# Reshaping a minibinder against TsaE

TsaE is a bacterial protein that helps build threonylcarbamoyladenosine, a modified nucleoside in tRNA.

Target sequence: MEITTHSTQETKEFANKIAKGISLGMIIALYGDLGSGKTTFTRFLVEALGEKGRVQSPTFVIARKYGHINHVDLYRLSTEQEVEDLGFKDMVEDKESITIVEWPDLAEKLLPKDTLRIYFEYIDESSRRIKL

Starting binder, a 66-residue minibinder: MSERERRLIRRAYREFRDYLDDPREAEELYRRFLEEFEKSGGEASASEIRLAMFLLWLEFVVDKLQ

Folding the sequences together gives this model.
Amino acid sequence: MEITTHSTQETKEFANKIAKGISLGMIIALYGDLGSGKTTFTRFLVEALGEKGRVQSPTFVIARKYGHINHVDLYRLSTEQEVEDLGFKDMVEDKESITIVEWPDLAEKLLPKDTLRIYFEYIDESSRRIKL
Amino acid sequence: MSERERRLIRRAYREFRDYLDDPREAEELYRRFLEEFEKSGGEASASEIRLAMFLLWLEFVVDKLQ
């Protein structure tokens, strides 16, 4: 399926709907270039999953944990070995956590068949396309 | 379709039907899921069935964003 959002409020409302389908043990893989709305969506999704307090981009920190949520951003990694060294496989196999991974290409072999895959595209200044 | 698959489908359906205010939409969700499941050739894990139900449910509720 596919939607077009025309504001960050619409992205928030969509993230709230996505949150209803997420349960412990799930992996969510987010695809899209810089500026595509992935990070904004991720912030809203983590909030909707019940994490209170400040949600930060994992800028120089590749992985951050919010309660039972692992938020991983692989943008800065170059090799599959670095993904393994991060302990990503342990995160994916943990049935008591939710793992959200941005820039998942290097981790593709570790993603289970039932991974929720979400694709983000920039359209214009106010608009983004989200595909599932 | 096996008895196991029927049980998993009904479990997934019950999880998402209550998010639909219109009972006719809830019935349509179930009907459309069975059609999609039969087209897919049938074998799926519990988590794959739940994900597919969720994605179909999402189509119903996204129309209200547009």
């Amino acid at each position: 399926m596919e939607i077009t959002t025309h504001s960050t409020q619409e992205t928030k409302e969509f993230a709230n709907k996505i949150a209803k389908g997420i349960s412990l043990g799930m992996i969510i893989a987010l695809y899209g270039d810089l500026g595509s709305g992935k990070t904004t969506f991720t912030r809203f999704l983590v909030e909707a999953l019940g994490e209170k307090g400040r949600v930060q981009s994992p800028t120089f920190v590749i992985a951050r944990k919010y309660g039972h949520i692992n938020h991983v951003d692989l943008y800065r990694l170059s090799t599959e070995q670095e993904v393994e060294d991060l302990g990503f496989k342990d995160m994916v196999e943990d049935k008591e956590s939710i793992t959200i991974v941005e820039w998942p290409d290097l981790a593709e072999k570790l993603l289970p068949k039932d991974t929720l895959r979400i694709y983000f595209e920039y359209i214009d200044e106010s608009s983004r396309r989200i595909k599932l | 379709m096996s008895e196991r698959e029927r049980r998993l489908i009904r479990r997934a359906y019950r999880e998402f039907r209550d998010y639909l205010d219109d009972p006719r939409e809830a019935e349509e969700l179930y009907r459309r899921f069975l059609e999609e499941f039969e087209k897919s050739g049938g074998e799926a894990s519990a988590s794959e069935i739940r994900l597919a139900m969720f994605l179909l449910w999402l189509e119903f509720v996204v129309d209200k964003l547009q």

The site on TsaE combined a helix (F14, K17, I18, K20, G21), strand residues (M1 to I3, L116, L132) and loops (I22, S23, M26, K113 to T115). The binder laid its third helix across this surface, while F16 and Y19 of its first helix rested against the target's G21 and K20.

All structures and outcomes here were computed, with the effect of each change inferred from a predicted interface and never measured. Each variant was made from the current lead, the best design up to that point, and compared with it. Every replacement was in the binder.

## L to F at position 29, L to N at 51, W to F at 57, F to Y at 60

This variant came out far behind the starting design in the prediction, with no reliable placement on the target. L29 and F60 had made no lasting contact, but L51 had rested on the target's D114 and L116, and W57 on its K20. A polar N may have suited the greasy L116 poorly, though no replacement could be blamed individually.

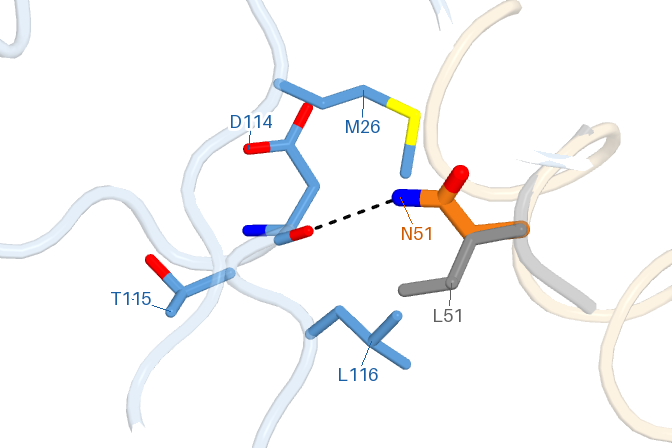
L to N at binder position 51 near target M26, D114, T115 and L116, with the old side chain gray, the new one orange and the target's residues blue. These views use one predicted model apiece and draw its polar contacts as dashes; the text goes by what most predictions agree on, which may be fewer bonds.

## Y to L at position 19, L to V at 34, S to A at 40, S to G at 47

Together these were predicted to be helpful, and the variant became the current lead. Positions 34 and 40, in the second helix, stayed off the interface. L19 only grazed the target's K20, and G47 gave up the hydrogen bond that S47 had made to target D114.

Meanwhile, binder E48 gained contact with target D114, F54 with target L116, and W57 with target G21. Smaller side chains may have let the third helix settle closer, but the credit belonged to the set.

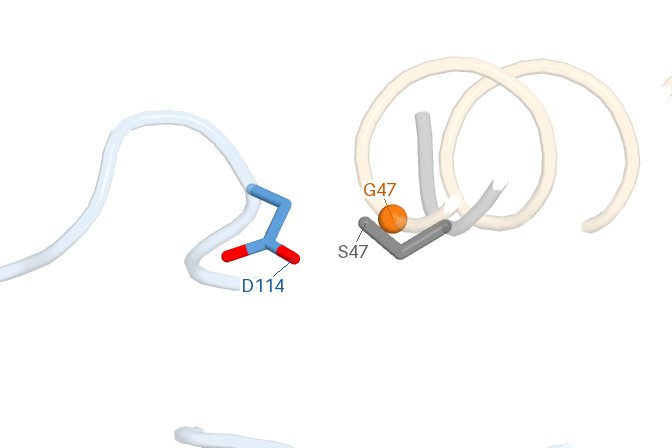
S to G at binder position 47, beside target D114.

## L to P at position 19

The prediction put this replacement behind the current lead. P19, at the end of the first helix, lost the light touch on target K20, and the contacts of binder F54 with target L116 and W57 with target G21 disappeared. The reach of L may have helped seat the neighbouring helix.

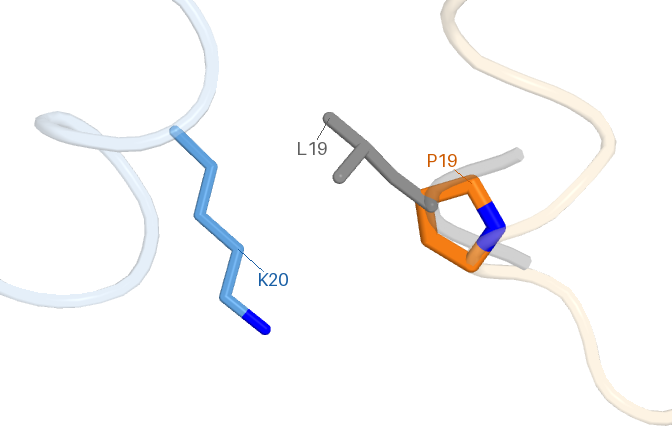
L to P at binder position 19, near target K20.

## V to I at position 62

This variant came out ahead in the prediction and took over as the current lead. Near the end of the third helix, V62 had lain against the target's M1, I3 and F14. I62 kept M1 and F14, and its extra carbon plausibly filled that hydrophobic patch better.

Other binder residues shifted too: L65 moved from target K17 to I3, L55 moved from target L132 to M1, and R50 added a hydrogen bond to target S23.

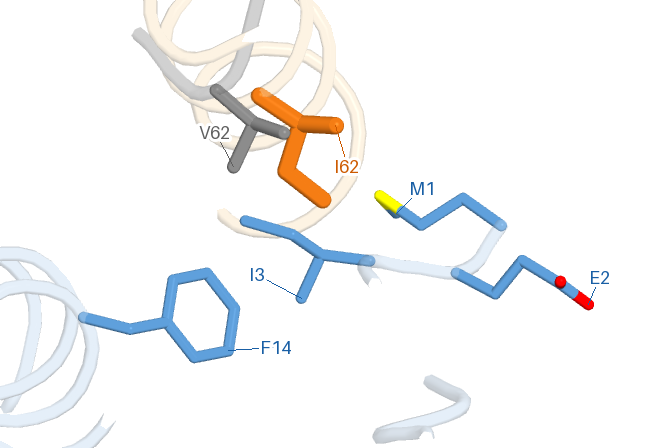
V to I at binder position 62, with target M1, E2, I3 and F14.

## E to K at position 48, L to H at 51, L to I at 55, E to I at 59

The combination was predicted to be very harmful. E48 had sat against target K113, whereas K48, now sharing its positive charge, made no lasting contact. H51 kept target D114 but lost L116. I55 only brushed target M1, though I59 still lay against it. Binder L58 also lost target F14 and L132, suggesting that packing had loosened along the helix.

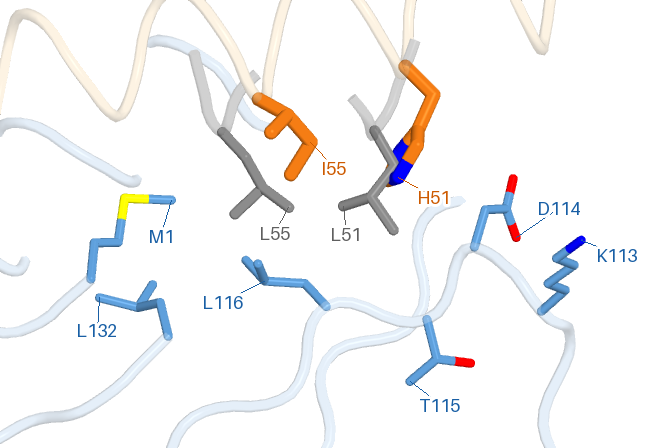
L to H at binder position 51 and L to I at 55, with target M1, K113 to L116 and L132.

## F to S at position 16, G to K at 47, L to Y at 51, L to I at 58

Here the variant fell far behind in the prediction and had no trustworthy binding geometry. It removed the ring resting on target G21, added bulk near target D114 and L116, and reshaped binder L58, which had nestled among target M1, F14, I18 and L132. Any of these could have disturbed the fit.

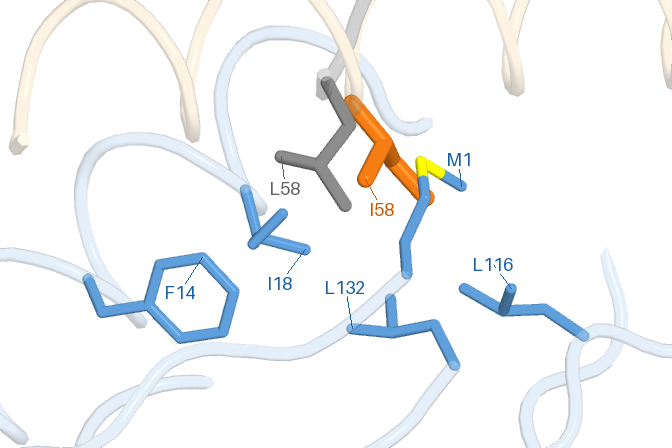
L to I at binder position 58, among target M1, F14, I18, L116 and L132.

## L to I at position 51

On its own, this replacement was predicted to be harmful. I51 still met target D114 but no longer reached L116, and binder L55 regaining target L132 did not compensate. I is as large and greasy as L but branches closer to the backbone, so shape appeared to matter here.

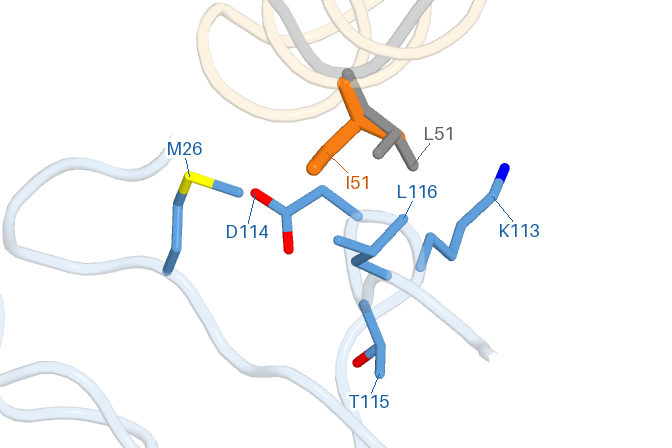
L to I at binder position 51, with target M26 and K113 to L116.

## R to N at position 50, L to V at 58, L to M at 65, Q to A at 66

These proved harmless in the prediction, but brought no gain and were not kept. N50 lost the hydrogen bonds to the target's G21 backbone and S23, and A66 left the interface. V58 retained all of L58's hydrophobic partners, while M65 spread from target I3 onto E13, F14 and K17. Binder E48 also formed a salt bridge with target K113, so gains may have offset losses.

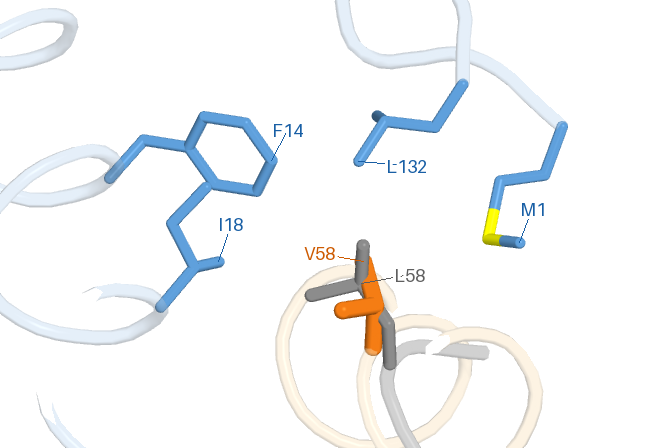
L to V at binder position 58, among target M1, F14, I18 and L132.

## F to D at position 16, G to S at 47, E to R at 59, I to V at 62

A large drop followed in the prediction, and the binder found no dependable position. S47 and V62 were returns to the starting design, which had docked, so suspicion fell more on the others. D16 put a charge where a ring had covered target G21, and R59 reversed the charge beside target M1.

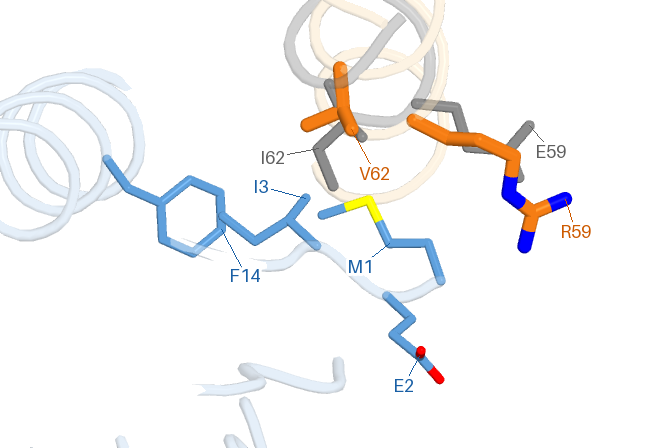
I to V at binder position 62 and E to R at 59, with target M1, E2, I3 and F14.

## E to A at position 48, R to H at 50, L to F at 51, Q to N at 66

This set was predicted to be strongly harmful. A48 lost target K113, and H50 lost the hydrogen bonds to target G21 and S23. F51 touched more of the target, adding M26 and T115, and N66 hydrogen-bonded to the target's E2 backbone. However, binder L55 slipped off target M1 and L58 off target F14, perhaps because the larger ring displaced the helix.

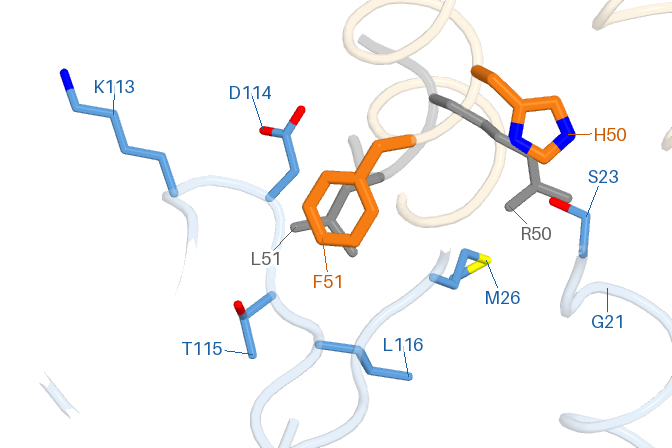
L to F at binder position 51 and R to H at 50, with target G21, S23, M26 and K113 to L116.

## L to D at position 8, L to F at 20, I to V at 62, K to R at 64

The variant came out behind in the prediction. Positions 8, 20 and 64 had no lasting target contact before or after. V62 touched target M1 and I3 but not F14, and binder F16, L55 and L65 lost their holds on target G21, M1 and I3, respectively. The return to V was a likely contributor, given the earlier gain from I.

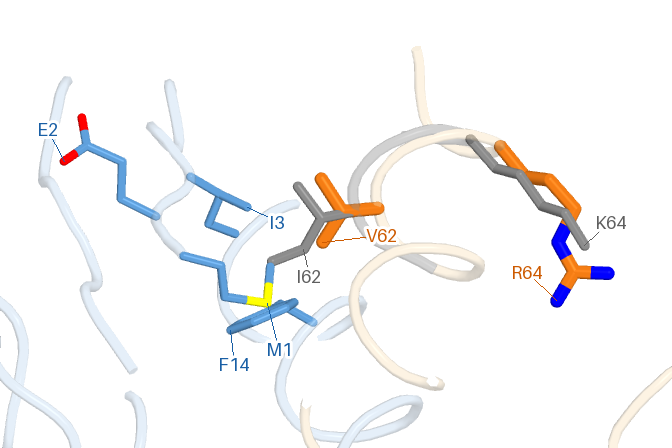
I to V at binder position 62 and K to R at 64, with target M1, E2, I3 and F14.

## L to D at position 8

Alone, this replacement was predicted to be harmless, and the current lead stayed. Neither side chain at this first-helix position engaged the target, which probably explained why a new charge mattered so little.

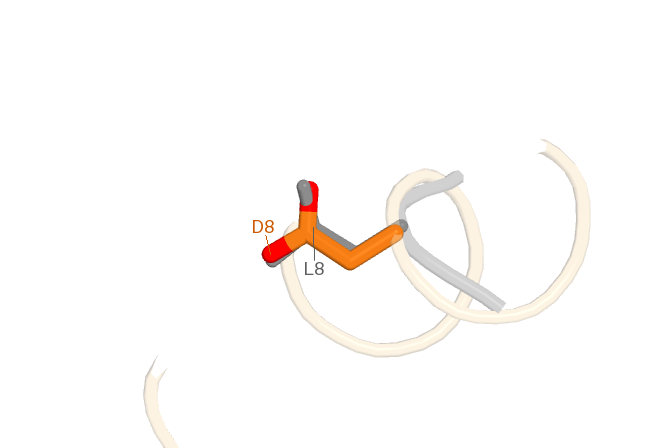
L to D at binder position 8, with no target residue close enough to draw.

## L to A at position 65

Shortening this side chain was harmful in the prediction. L65 had covered target I3, whereas A65 only skimmed target K17. Binder L19 also lost target K20, and L55 moved from target M1 to L132. A methyl group seemed too short to anchor the end of the third helix.

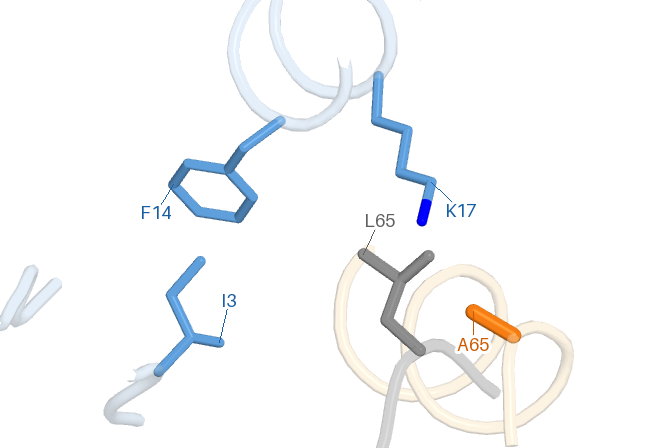
L to A at binder position 65, with target I3, F14 and K17.

## D to S at position 21, G to S at 47, L to K at 51, L to K at 55

The prediction left this variant far behind. Binder position 21, in a loop, stayed clear of the target. S47 restored the hydrogen bond to target D114, and K51 made one to the target's T115 backbone, but lost L116. K55 still lay against target M1. The new bonds apparently could not pay for bringing charges onto a hydrophobic surface.

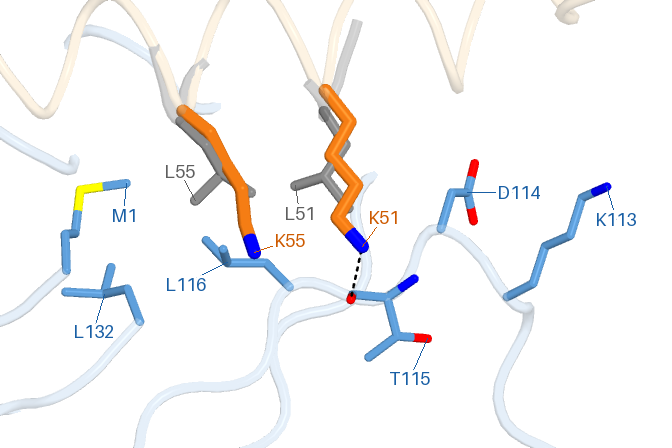
L to K at binder positions 51 and 55, with target M1, K113 to L116 and L132.

## L to M at position 19, I to M at 62, L to I at 65, Q to I at 66

Taken together, these were predicted to be harmful. M19 barely reached target K20, and I66 just brushed target T4. M62 kept target M1 and F14 and added K17, while I65 traded target I3 for K17. Binder R50 lost its bond to target S23, and F54 lost target L116. Hydrophobic character alone did not seem to preserve the fit.

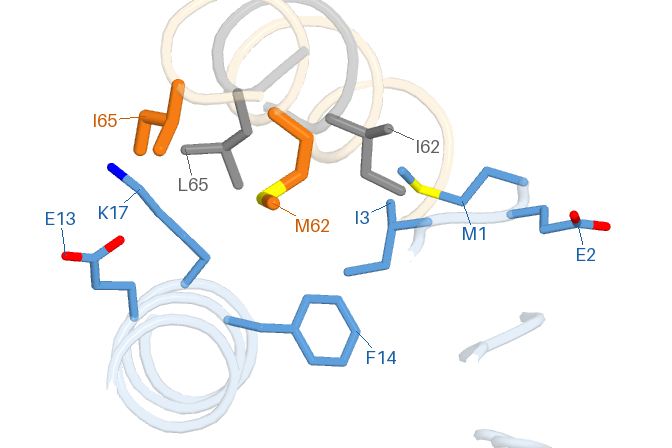
I to M at binder position 62 and L to I at 65, with target M1 to I3, E13, F14 and K17.

## L to S at position 19

This single replacement was predicted to be very harmful. The small, polar S19 no longer reached target K20. Binder W57 lost target G21, R50 lost its bond to target S23, and L55 left target M1. As with P, the effects spread to the third helix, suggesting that a longer side chain here supported the wider interface.

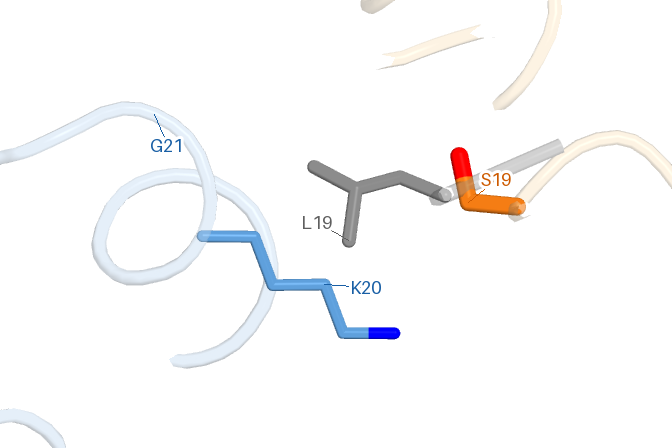
L to S at binder position 19, near target K20 and G21.

## L to M at position 19, L to V at 51, F to T at 54, E to Y at 59

This variant finished far behind in the prediction. M19 and V51 kept their predecessors' partners, but Y59 scarcely met target M1. T54 gained a hydrogen bond to the target's G21 backbone while losing L116, and binder L58 lost target F14. Removing the broad ring that spanned target G21 and L116 was a plausible cause, though it was not tested alone.

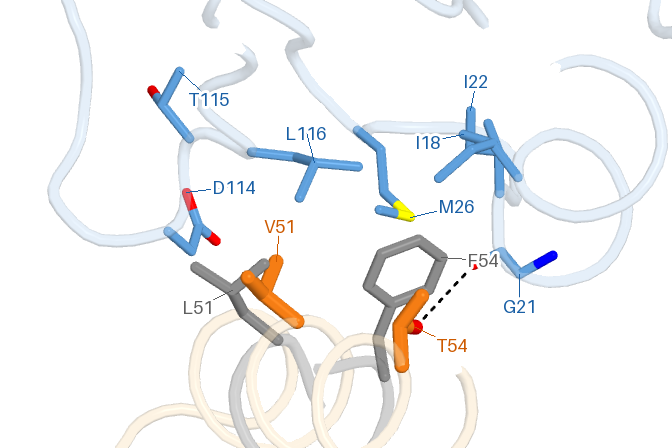
L to V at binder position 51 and F to T at 54, with target I18, G21, I22, M26 and D114 to L116.

## K to R at position 64

The prediction found this replacement harmless but no better, so it was not kept. Both side chains were positive, and neither engaged the target from this spot on the third helix.

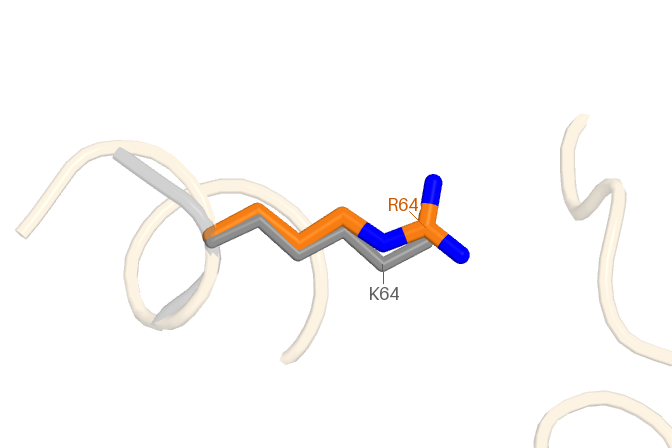
K to R at binder position 64, with no target residue close enough to draw.

## F to M at position 16, L to E at 51, L to I at 58, E to M at 59

These were predicted to be severely harmful, leaving no credible bound arrangement. E51 brought a negative charge to a position beside the target's acidic D114 and greasy L116, a likely mismatch. The ring over target G21 was also gone, and positions 58 and 59 had changed beside target M1, so the cause could not be isolated.

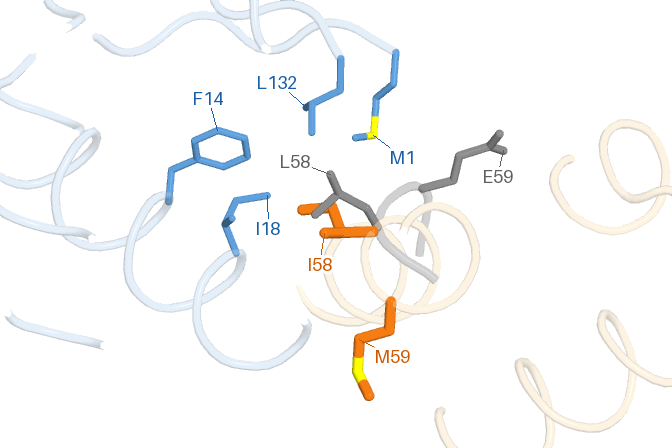
L to I at binder position 58 and E to M at 59, with target M1, F14, I18 and L132.

## The final design and what TsaE wanted

The best design carried Y to L at position 19, L to V at 34, S to A at 40, S to G at 47 and V to I at 62. It came out far ahead of the start in the prediction, with a confidently modelled interface.

Final sequence: MSERERRLIRRAYREFRDLLDDPREAEELYRRFVEEFEKAGGEASAGEIRLAMFLLWLEFVIDKLQ

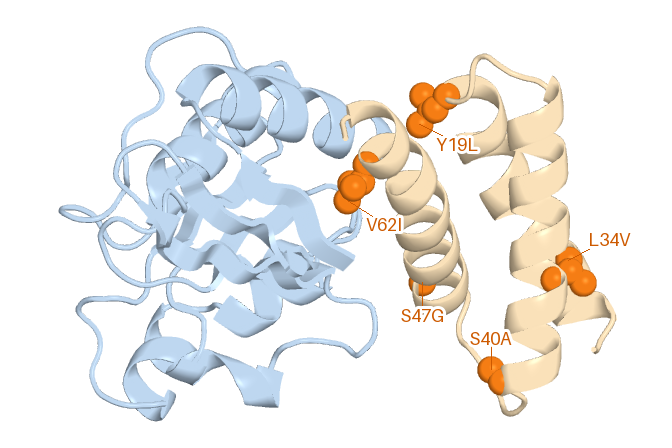
The whole final complex, with the target pale blue, the binder pale orange and the side chains that differ from the start as orange spheres.

The predictions favored a well-fitted hydrophobic face along the binder's third helix. Single replacements gave the firmest evidence: L over I at position 51 for target L116, I over V at 62 for target M1 and F14, and L over A at 65 for target I3. In the first helix, L at 19 against target K20 beat both P and S.

The rest was supported only by contacts and combined replacements. The favored design put binder F16, F54 and W57 over target G21, where the absence of a side chain leaves room for rings, and binder L55 and V61 on target M1 and K17. Binder L58 sat among target M1, F14, I18 and L132, with V tolerated there in one combination. At the edge, binder E48 met target K113 and R50 bonded to target G21 and S23, although those bonds could be traded away. Binder positions 8 and 64 accepted the replacements tried.

The predictions argued against shrinking positions 19, 62 or 65, and against combinations that put polar or charged side chains at 16, 51, 54 or 55. Extra hydrogen bonds did not rescue variants that lost hydrophobic packing.